Target, a reactive intermediate/imine deaminase from Burkholderiaceae (possibly a single domain): MFPIERFNTTEKLSKAVASGSFIFVSGQVPDNAAASAYDQTLEAMHKVGKYLEVAGGNSSSMLLAVLFVKDLENLEEINRAWGDWLPAGVAPARACVQATPASSQFALQVFAVGQKAIMTGDAAASD

Starting antibody Fv, heavy-chain (HC) and light-chain (LC) variable domains: VH: EVQLVESGAEVKKPGSSVKVSCKASGSTFGNYYISWVRQAPGQGLEWMGRINPESGETRYAQKFQGRVTITADESTSTAYMELSSLRSEDTAVYYCARETPSYPGSPFFYWGQGTTVTVSS VL: QSALTQPASVSGSLGQSVTISCTGTSSDIGRYFEASWYQQHPGKAPNLMIYDDVRLSGVSNRFSGSKSGNTASLTISGLQAEDEADYYCSSLLKNGNSVFGGGTKLTVL

Here is the predicted structure of the unmutated complex.
């Protein structure tokens, strides 16, 4: 059984949970509900990236993302921000569904799963 | 597990140069920035600059521009910091540290043990 | 001169709480102010404790990070003797440079 690491745990949830190589990031919402859907998407993905990094991953090691999009007319802006945030060639498995987040003031919520970045430094192996 | 191991302590005369090495192990060397941070005795931490080991791109703090050169050798997983025209106030512990960039900000998750450089006549 | 300002020292008694501030200027700070907090014991390398509001693995929940505008705060509750150390904030400036605050010496009374 792999040890479970928990990050910023409250009574009801942890903001991230890691076990083995996997990192689960709780649903992230933007900070500024008055911002454009583009900017709200960058805010949410920035938070996802922060939790991935603290847990040993990064934006290139994301495996799955579920985008809960409140209003489908915003989808073009959301996809543009997503593409601007994501490094080339490393897109995760993605689902994008219309749904109203529990924090209904926001344009989207993002639930993500990543993995710890693969370590390839070999100086220790020669030892 | 990521480790950063620095070269040994140095004693230098004013006007000379020092080159400190930082060997990384336990991780992909080219995927992360390497920064150099120094700390004079009794003083705070001072960021000197960073390198992207894959591209060789560097950025230096204004205070050190023209005197510091940061390089990396991806084949040996080693970064280097060279500080020229040494003065007594360059006496400090020199750390290498790994950044993990994201939108925005780049915390220093891993640190070398530090290299003491003493500049005295 | 540092773009991040910290108090030179703070003190607190065992079991109490202290807060260390880190204030940047709006001209240097980009769209997102995210401070990282490092603990440094004498003779040791700095150790990353908190990235913005996220505690690293193994960091006690007595440590927390928060922010308001251009001021980040590190709060340490339930002070213990081993918390006596120097604390530094750091951030990425919009010009692409990293910077450290001047450091705060925490004394546990």
């Amino acid at each position: 059984m792999f040890p479970i690491e928990r990050f910023n745990t409250t009574e009801k949830l942890s903001k991230a949970v890691a076990s083995g190589s996997f990192i689960f990031v709780s649903g992230q919402v933007p900070d500024n509900a008055a911002a454009s859907a583009y900017d709200q998407t960058l805010e949410a993905m920035h938070k996802v990236g922060k939790y991935l990094e603290v847990a040993g991953g990064n934006s290139s090691s994301m495996l799955l993302a579920v985008l809960f999009v409140k209003d489908l007319e915003n989808l073009e802006e959301i996809n543009r921000a997503w593409g601007d945030w994501l490094p080339a060639g490393v897109a995760p498995a993605r689902a994008c569904v219309q749904a109203t987040p529990a924090s209904s003031q926001f344009a989207l919520q993002v639930f993500a799963v990543g993995q710890k970045a693969i370590m390839t430094g070999d100086a220790a192996a020669s030892d | 597990e990521v480790q950063l191991v620095e070269s040994g302590a140095e004693v230098k005369k004013p006007g000379s140069s020092v080159k400190v090495s930082c060997k990384a192990s336990g991780s992909t060397f080219g995927n992360y920035y390497i920064s150099w941070v120094r700390q004079a005795p009794g003083q705070g931490l001072e960021w000197m600059g960073r390198i992207n080991p894959e591209s060789g791109e560097t950025r230096y703090a204004q205070k050190f521009q023209g005197r510091v050169t940061i390089t990396a050798d991806e084949s040996t997983s080693t970064a280097y910091m060279e500080l020229s025209s040494l003065r007594s106030e360059d006496t400090a512990v020199y750390y290498c540290a790994r950044e993990t960039p994201s939108y925005p900000g780049s915390p220093f998750f891993y640190w070398g043990q530090g290299t003491t450089v003493t500049v005295s006549s | 001169q540092s773009a991040l300002t910290q108090p030179a020292s703070v003190s607190g008694s065992l079991g109490q709480s202290v807060t260390i501030s880190c204030t940047g200027t709006s001209s240097d700070i980009g769209r997102y102010f995210e401070a990282s907090w490092y603990q440094q014991h004498p003779g040791k390398a700095p150790n990353l404790m908190i990235y913005d509001d996220v505690r690293l693995s193994g960091v006690s929940n007595r440590f927390s990070g928060s922010k308001s505008g251009n001021t980040a705060s590190l709060t340490i509750s339930g002070l213990q003797a081993e918390d006596e150390a120097d604390y530094y904030c750091s951030s990425l400036l919009k010009n692409g440079n990293s910077v450290f605050g001047g450091g705060t010496k925490l004394t546990v009374l």

The site centers on a helical face of the target bearing Asp39, Glu43, His46, Lys50, Tyr51, Glu53 and Val54, bordered by a strand and loop from Glu5 to Asn8 and by the regions around Asn58, Trp85 and Met119. In the starting design, HC CDR3 lies against Glu53, LC CDR2 covers Lys50 and Val54 and reaches the strand, and LC CDR1 meets Asp39 and His46.

Antibody residues are marked HC or LC, and unmarked residues belong to the target. Numbering is sequential along each chain and follows no antibody scheme. All structures and changes in binding are computational predictions, unconfirmed by measurement. Each variant is made from and compared with the reference, the best design up to that point.

The first swap, LC V54W, enlarges a CDR2 valine that rests against target Lys50, Tyr51 and Val54. When binding is examined in the model, the result is a loss relative to the reference. The variant cannot be placed reliably on the target, so its contacts are unknown. The indole is probably too bulky for a space that suits valine.

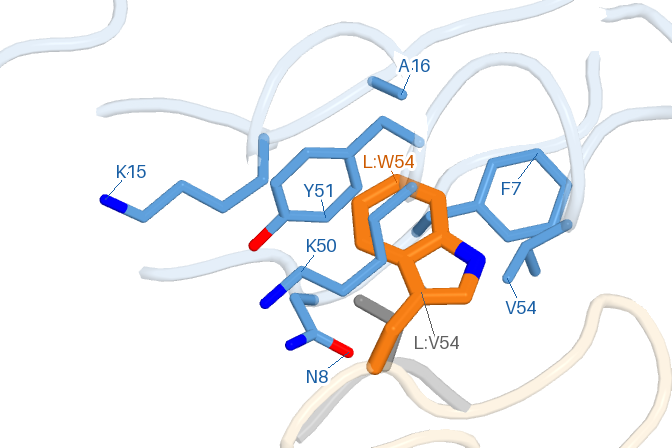
LC V54W laid onto the reference pose near target Lys50, Tyr51 and Val54, with the old side chain gray, the new one orange and target residues blue. Only one of the repeated predictions is pictured each time, with dashes for its possible hydrogen bonds; only those that persist from model to model count as bonds in the text.

HC T28M and HC Y103L are made together. HC Thr28 in CDR1 has no consistent target contact, whereas HC Tyr103 in CDR3 lies against His46 and hydrogen-bonds to the Trp85 backbone. According to the structural model, the pair decreases binding. No dependable pose emerges. Leucine's inability to form a side-chain hydrogen bond is a plausible cause, although neither swap is tested alone.

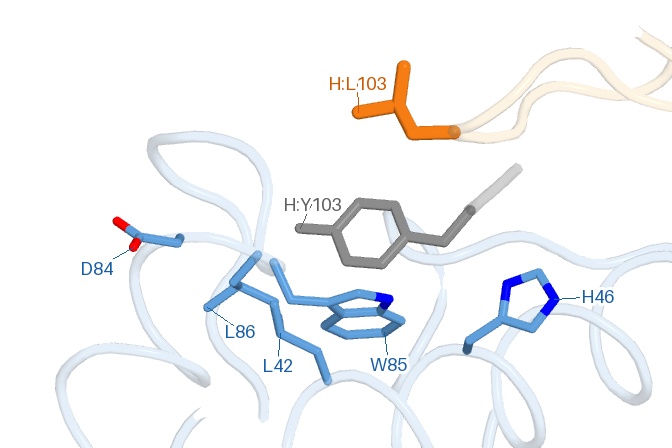
HC Y103L laid onto the reference pose near target His46, Asp84 and Trp85.

The next variant combines HC F109H with LC V54L. HC Phe109 in CDR3 covers target Glu53 and Val54, adjoining the patch under LC Val54. Predicted affinity decreases, and the binding geometry is uncertain. Histidine may be too polar for this surface, or leucine may fit less well than the shorter valine, as the tryptophan result would also suggest.

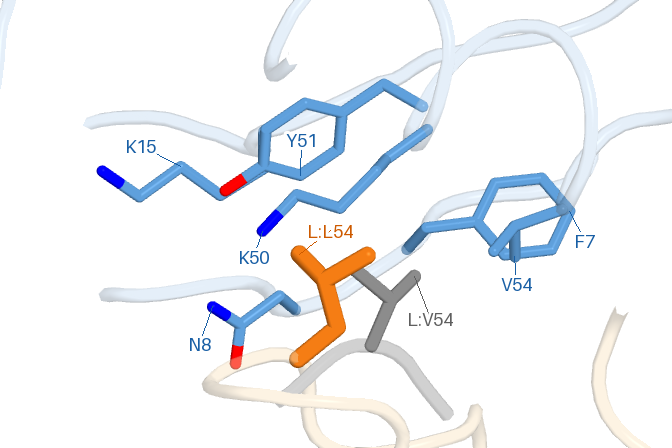
LC V54L with target Phe7, Lys50, Tyr51 and Val54.

HC T100N and HC P101A alter adjacent CDR3 residues, a threonine that leans on Glu53 and a proline that only grazes it. The computed comparison shows a gain in binding, and this variant becomes the reference. HC Asn100 stays against Glu53, hydrogen-bonds to that residue's backbone and uses its own backbone to bond with Asn58. HC Ala101 makes little contact. Elsewhere, HC Tyr103 gains a hydrogen bond to Glu53 and LC Glu34 a salt bridge to Lys50, while LC Arg31 loses its contacts with Asp39. The added polar bonds probably help, but removing proline may be what lets the loop form them, so the credit belongs to the pair.

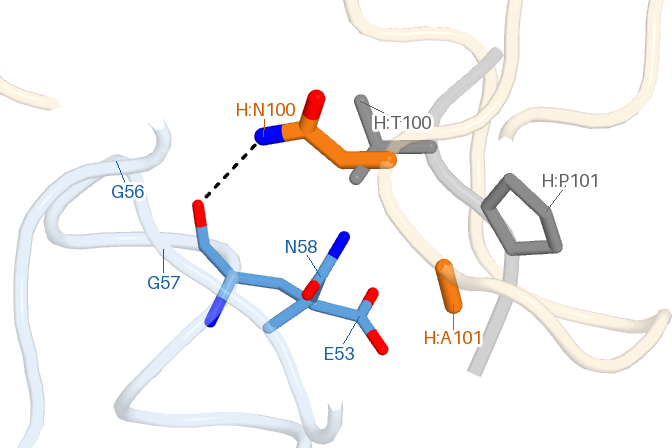
HC T100N and HC P101A with target Glu53, Gly57 and Asn58.

HC S106D replaces a CDR3 serine in marginal contact with Glu53. In the structural model, the swap greatly decreases binding. No reliable complex is obtained, but repulsion between the new carboxylate and Glu53 is a likely explanation.

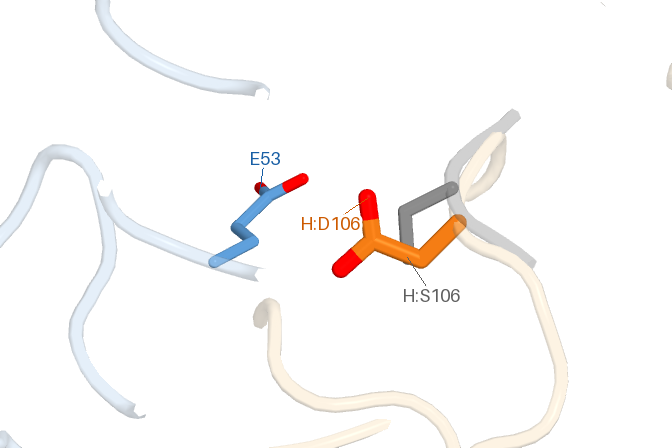
HC S106D beside target Glu53.

HC N100P is paired with LC L56T. HC Asn100 bonds to Glu53 and Asn58, and LC Leu56 in CDR2 makes a nonpolar contact with target Val54. Predicted affinity falls sharply, and the pose is unresolved. Proline lacks both the side-chain amide and the backbone NH of asparagine, while threonine offers less hydrophobic surface than leucine. Either change could be responsible.

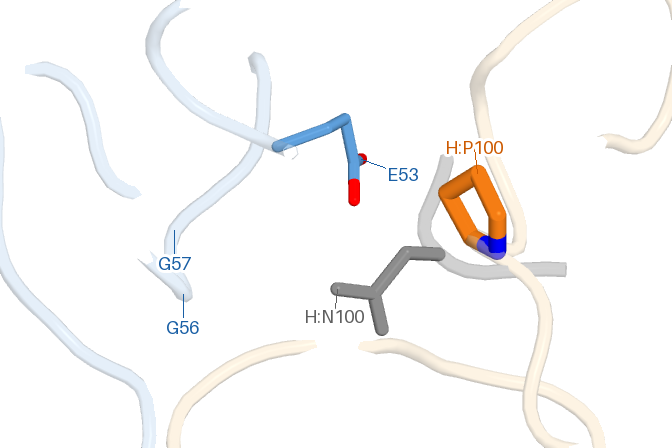
HC N100P with target Glu53, Gly56 and Gly57.

LC E34Y and LC S57Y introduce tyrosines into CDR1 and CDR2. LC Glu34 touches and hydrogen-bonds to His46 and forms a salt bridge with Lys50, while LC Ser57 hydrogen-bonds to Glu5 and touches Phe7. Examined computationally, binding shows a gain over the reference, and both swaps are carried forward. LC Tyr34 rests on His46 and LC Tyr57 lies across Glu5 and Phe7, neither keeping the earlier polar bonds. LC Arg31 regains its salt bridge with Asp39, and LC Tyr51 loses contact with Glu53. Broad aromatic contact at one or both positions appears to outweigh the bonds given up.

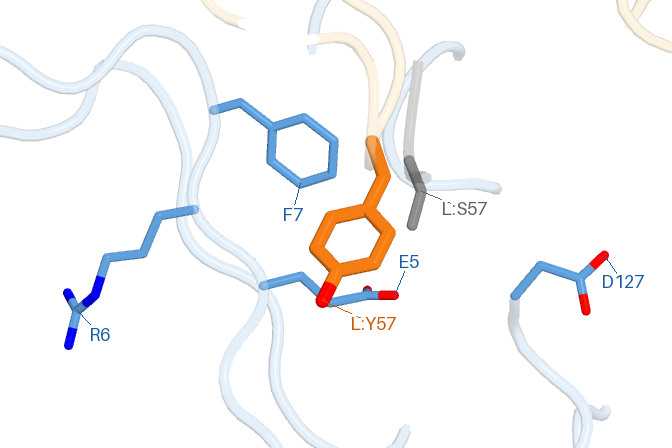
LC S57Y with target Glu5, Arg6 and Phe7.

HC S27G changes a CDR1 serine that brushes Ile118, and the accompanying LC Y57S removes the ring lying over Glu5 and Phe7. According to the model, the combination decreases binding. HC Gly27 only skims Met119, and LC Ser57 hydrogen-bonds to Glu5 without covering Phe7. The backbone bond from LC Arg55 to Asn8 is lost, although LC Tyr51 now meets Glu53 and LC Val54 meets Phe7. Losing the ring is the likelier cause, but an effect of the glycine cannot be excluded.

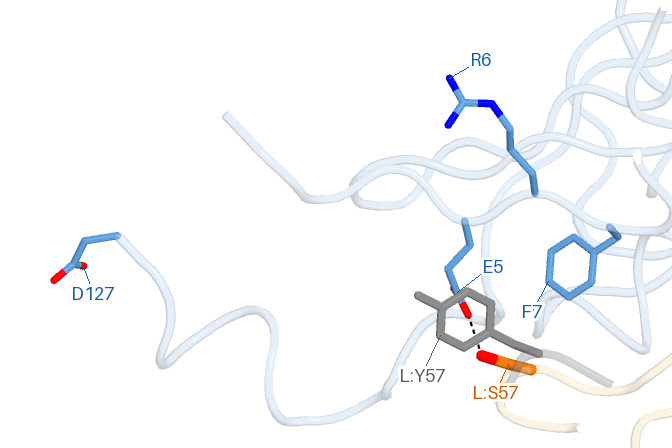
LC Y57S with target Glu5, Arg6 and Phe7.

LC Y51H alters a framework tyrosine seated on target Lys50 and Val54. The variant's predicted affinity drops steeply. LC His51 still touches both residues, and HC Tyr103 gains packing against Glu53, but HC Asn100 loses its bond to Asn58 and LC Tyr34 its contact with His46. The smaller, more polar ring may support this central patch less well and so shift the loops on either side.

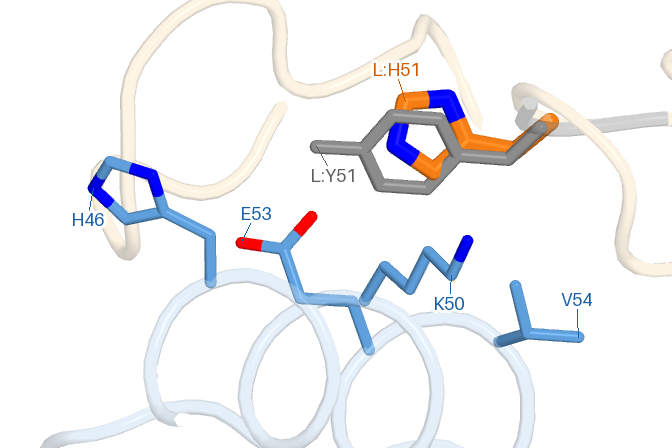
LC Y51H with target His46, Lys50, Glu53 and Val54.

HC P107S replaces a CDR3 proline that scarcely reaches Glu53. The predicted result for binding is a large loss relative to the reference, with no trustworthy pose. So slight a contact does not explain the loss. The proline may instead hold the loop in its binding shape.

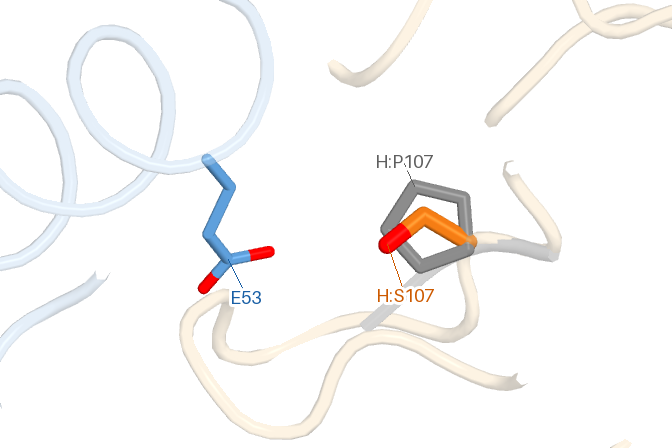
HC P107S laid onto the reference pose beside target Glu53.

HC Y103K exchanges a tyrosine that, in the current reference, hydrogen-bonds to Glu53. The structural model indicates that the swap increases binding, and the variant becomes the reference. HC Lys103 hydrogen-bonds to the Trp85 backbone, and LC Tyr51 regains contact with Glu53. A long, flexible donor seems well suited to reaching that backbone, and its positive charge may be favorable near Glu53 and Asp84, although no salt bridge is seen. The leucine tried earlier offers neither a donor nor a charge.

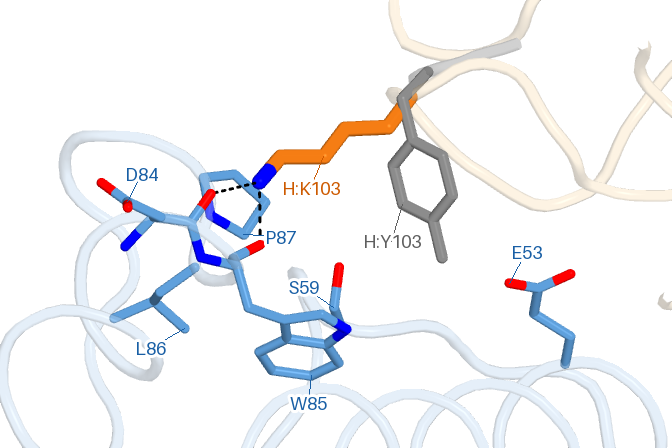
HC Y103K with target Glu53, Asp84 and Trp85.

HC A101S adds a hydroxyl to an alanine at the fringe of Glu53 and Asn58. Predicted affinity is about the same, and the reference stands. The serine makes equally faint contacts, so its hydroxyl apparently finds no partner.

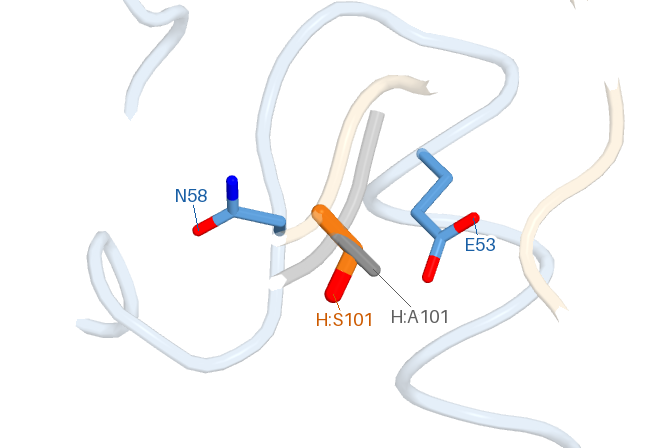
HC A101S with target Glu53 and Asn58.

HC A101Q puts a longer polar side chain in place of the same lightly engaged alanine. Modelled binding is near parity with the reference, and the swap is not retained. HC Gln101 nevertheless hydrogen-bonds to Glu53 and Ser59 and lies against Glu53 and Asn58. The cost of desolvating and ordering a flexible side chain may cancel what these contacts supply.

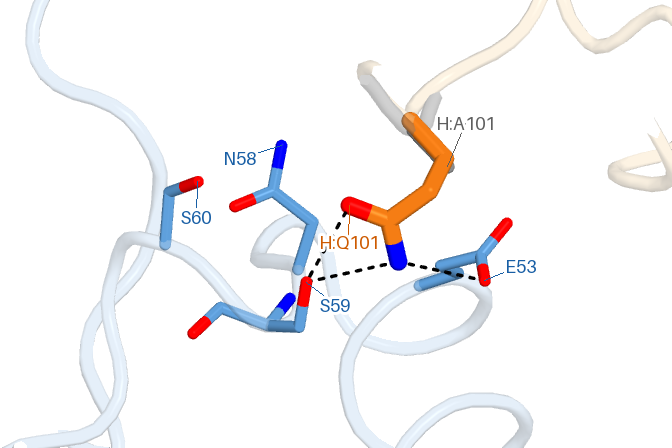
HC A101Q with target Glu53, Asn58 and Ser59.

HC Y32N removes a CDR1 ring that makes only glancing contact with Asn58 and Ala117. According to the model, binding is essentially unaffected, and the reference is kept. HC Asn32 just reaches Asn58, while HC Asn100 and LC Tyr51 lose their packing against Glu53. The ring appears too peripheral to matter much.

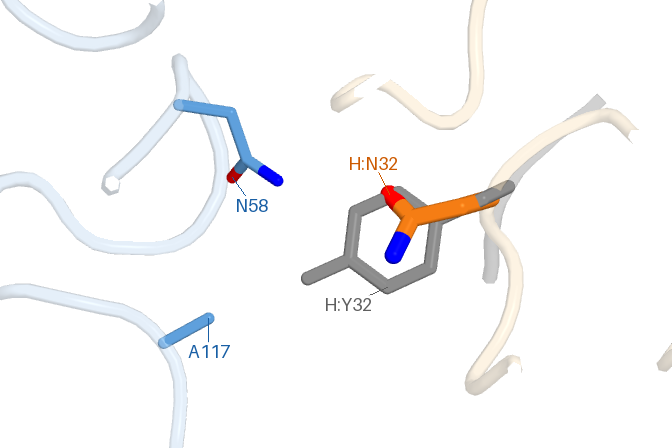
HC Y32N with target Asn58 and Ala117.

HC S106N is combined with LC Y32N. In this reference HC Ser106 hydrogen-bonds to Glu53, and LC Tyr32 in CDR1 both rests on and hydrogen-bonds to Glu43. The variant's computed affinity decreases. HC Asn106 preserves the bond to Glu53, but LC Asn32 hardly reaches Glu43, and HC Asn100 loses its packing against Glu53. The contacts point toward the shortened LC side chain, though the two effects are not separated.

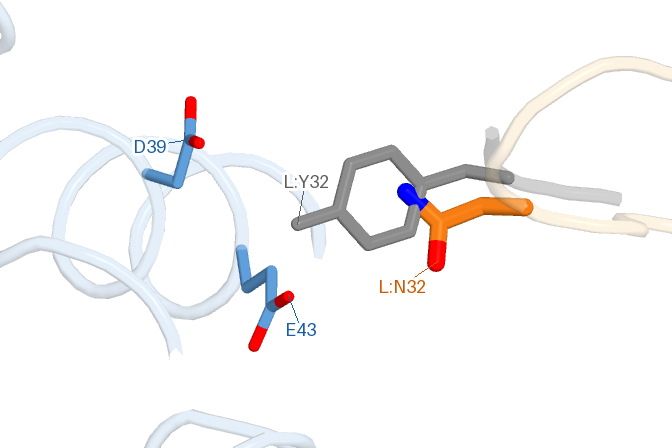
LC Y32N with target Asp39 and Glu43.

LC Y34Q replaces the ring that rests on His46. When binding is evaluated in the model, the outcome is a loss against the reference. LC Gln34 only brushes His46 and Lys50, and LC Tyr32 loses its hydrogen bond to Glu43. This single swap suggests that the ring both covers His46 and helps position the rest of LC CDR1.

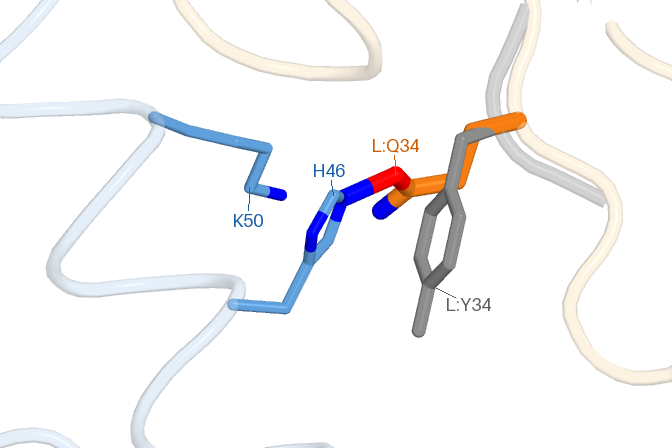
LC Y34Q with target His46 and Lys50.

The best design overall carries HC T100N, HC P101A, HC Y103K, LC E34Y and LC S57Y. It is predicted to bind far better than the starting design, and its interface is modelled with confidence.

Its sequence is: VH: EVQLVESGAEVKKPGSSVKVSCKASGSTFGNYYISWVRQAPGQGLEWMGRINPESGETRYAQKFQGRVTITADESTSTAYMELSSLRSEDTAVYYCARENASKPGSPFFYWGQGTTVTVSS VL: QSALTQPASVSGSLGQSVTISCTGTSSDIGRYFYASWYQQHPGKAPNLMIYDDVRLYGVSNRFSGSKSGNTASLTISGLQAEDEADYYCSSLLKNGNSVFGGGTKLTVL

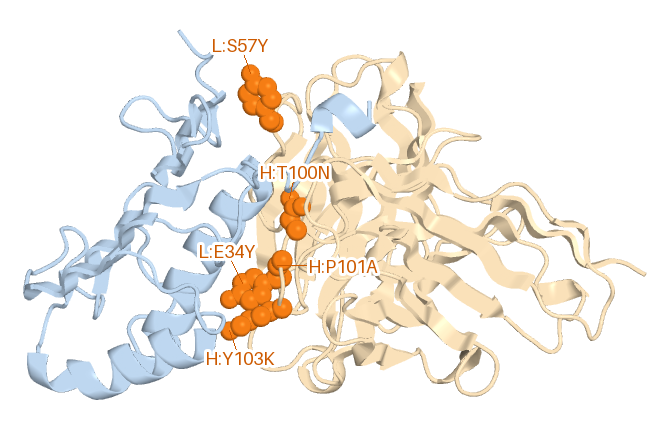
The final complex, with the target pale blue, the Fv pale orange and the side chains that differ from the start as orange spheres.

The predictions favor a closely fitted, largely nonpolar center over target Lys50, Tyr51 and Val54, supplied by aromatic LC Tyr51 and HC Phe109, compact LC Val54 and aliphatic LC Leu56. Of these, only the two LC positions 51 and 54 are tested singly. Alongside them, LC Asp52 and LC Asp53 pair with Lys50, LC Arg31 pairs with Asp39, and the LC CDR2 backbone bonds to Asn8, although none of the residues making these bonds is varied. Toward the edges, the preferred designs place LC Tyr32 on Glu43, LC Tyr34 on His46 and LC Tyr57 on Glu5 and Phe7.

Around Glu53 and Trp85, the predictions favor neutral or positive hydrogen-bond donors, namely HC Asn100, HC Ser106 and HC Lys103, in a loop that keeps HC Pro107. HC positions 32 and 101 tolerate the swaps tried, and extra contacts at the latter bring no predicted benefit. The models argue against great bulk at LC position 54, histidine at LC position 51, smaller polar residues in place of the edge tyrosines, a negative charge beside Glu53 and removal of HC Pro107.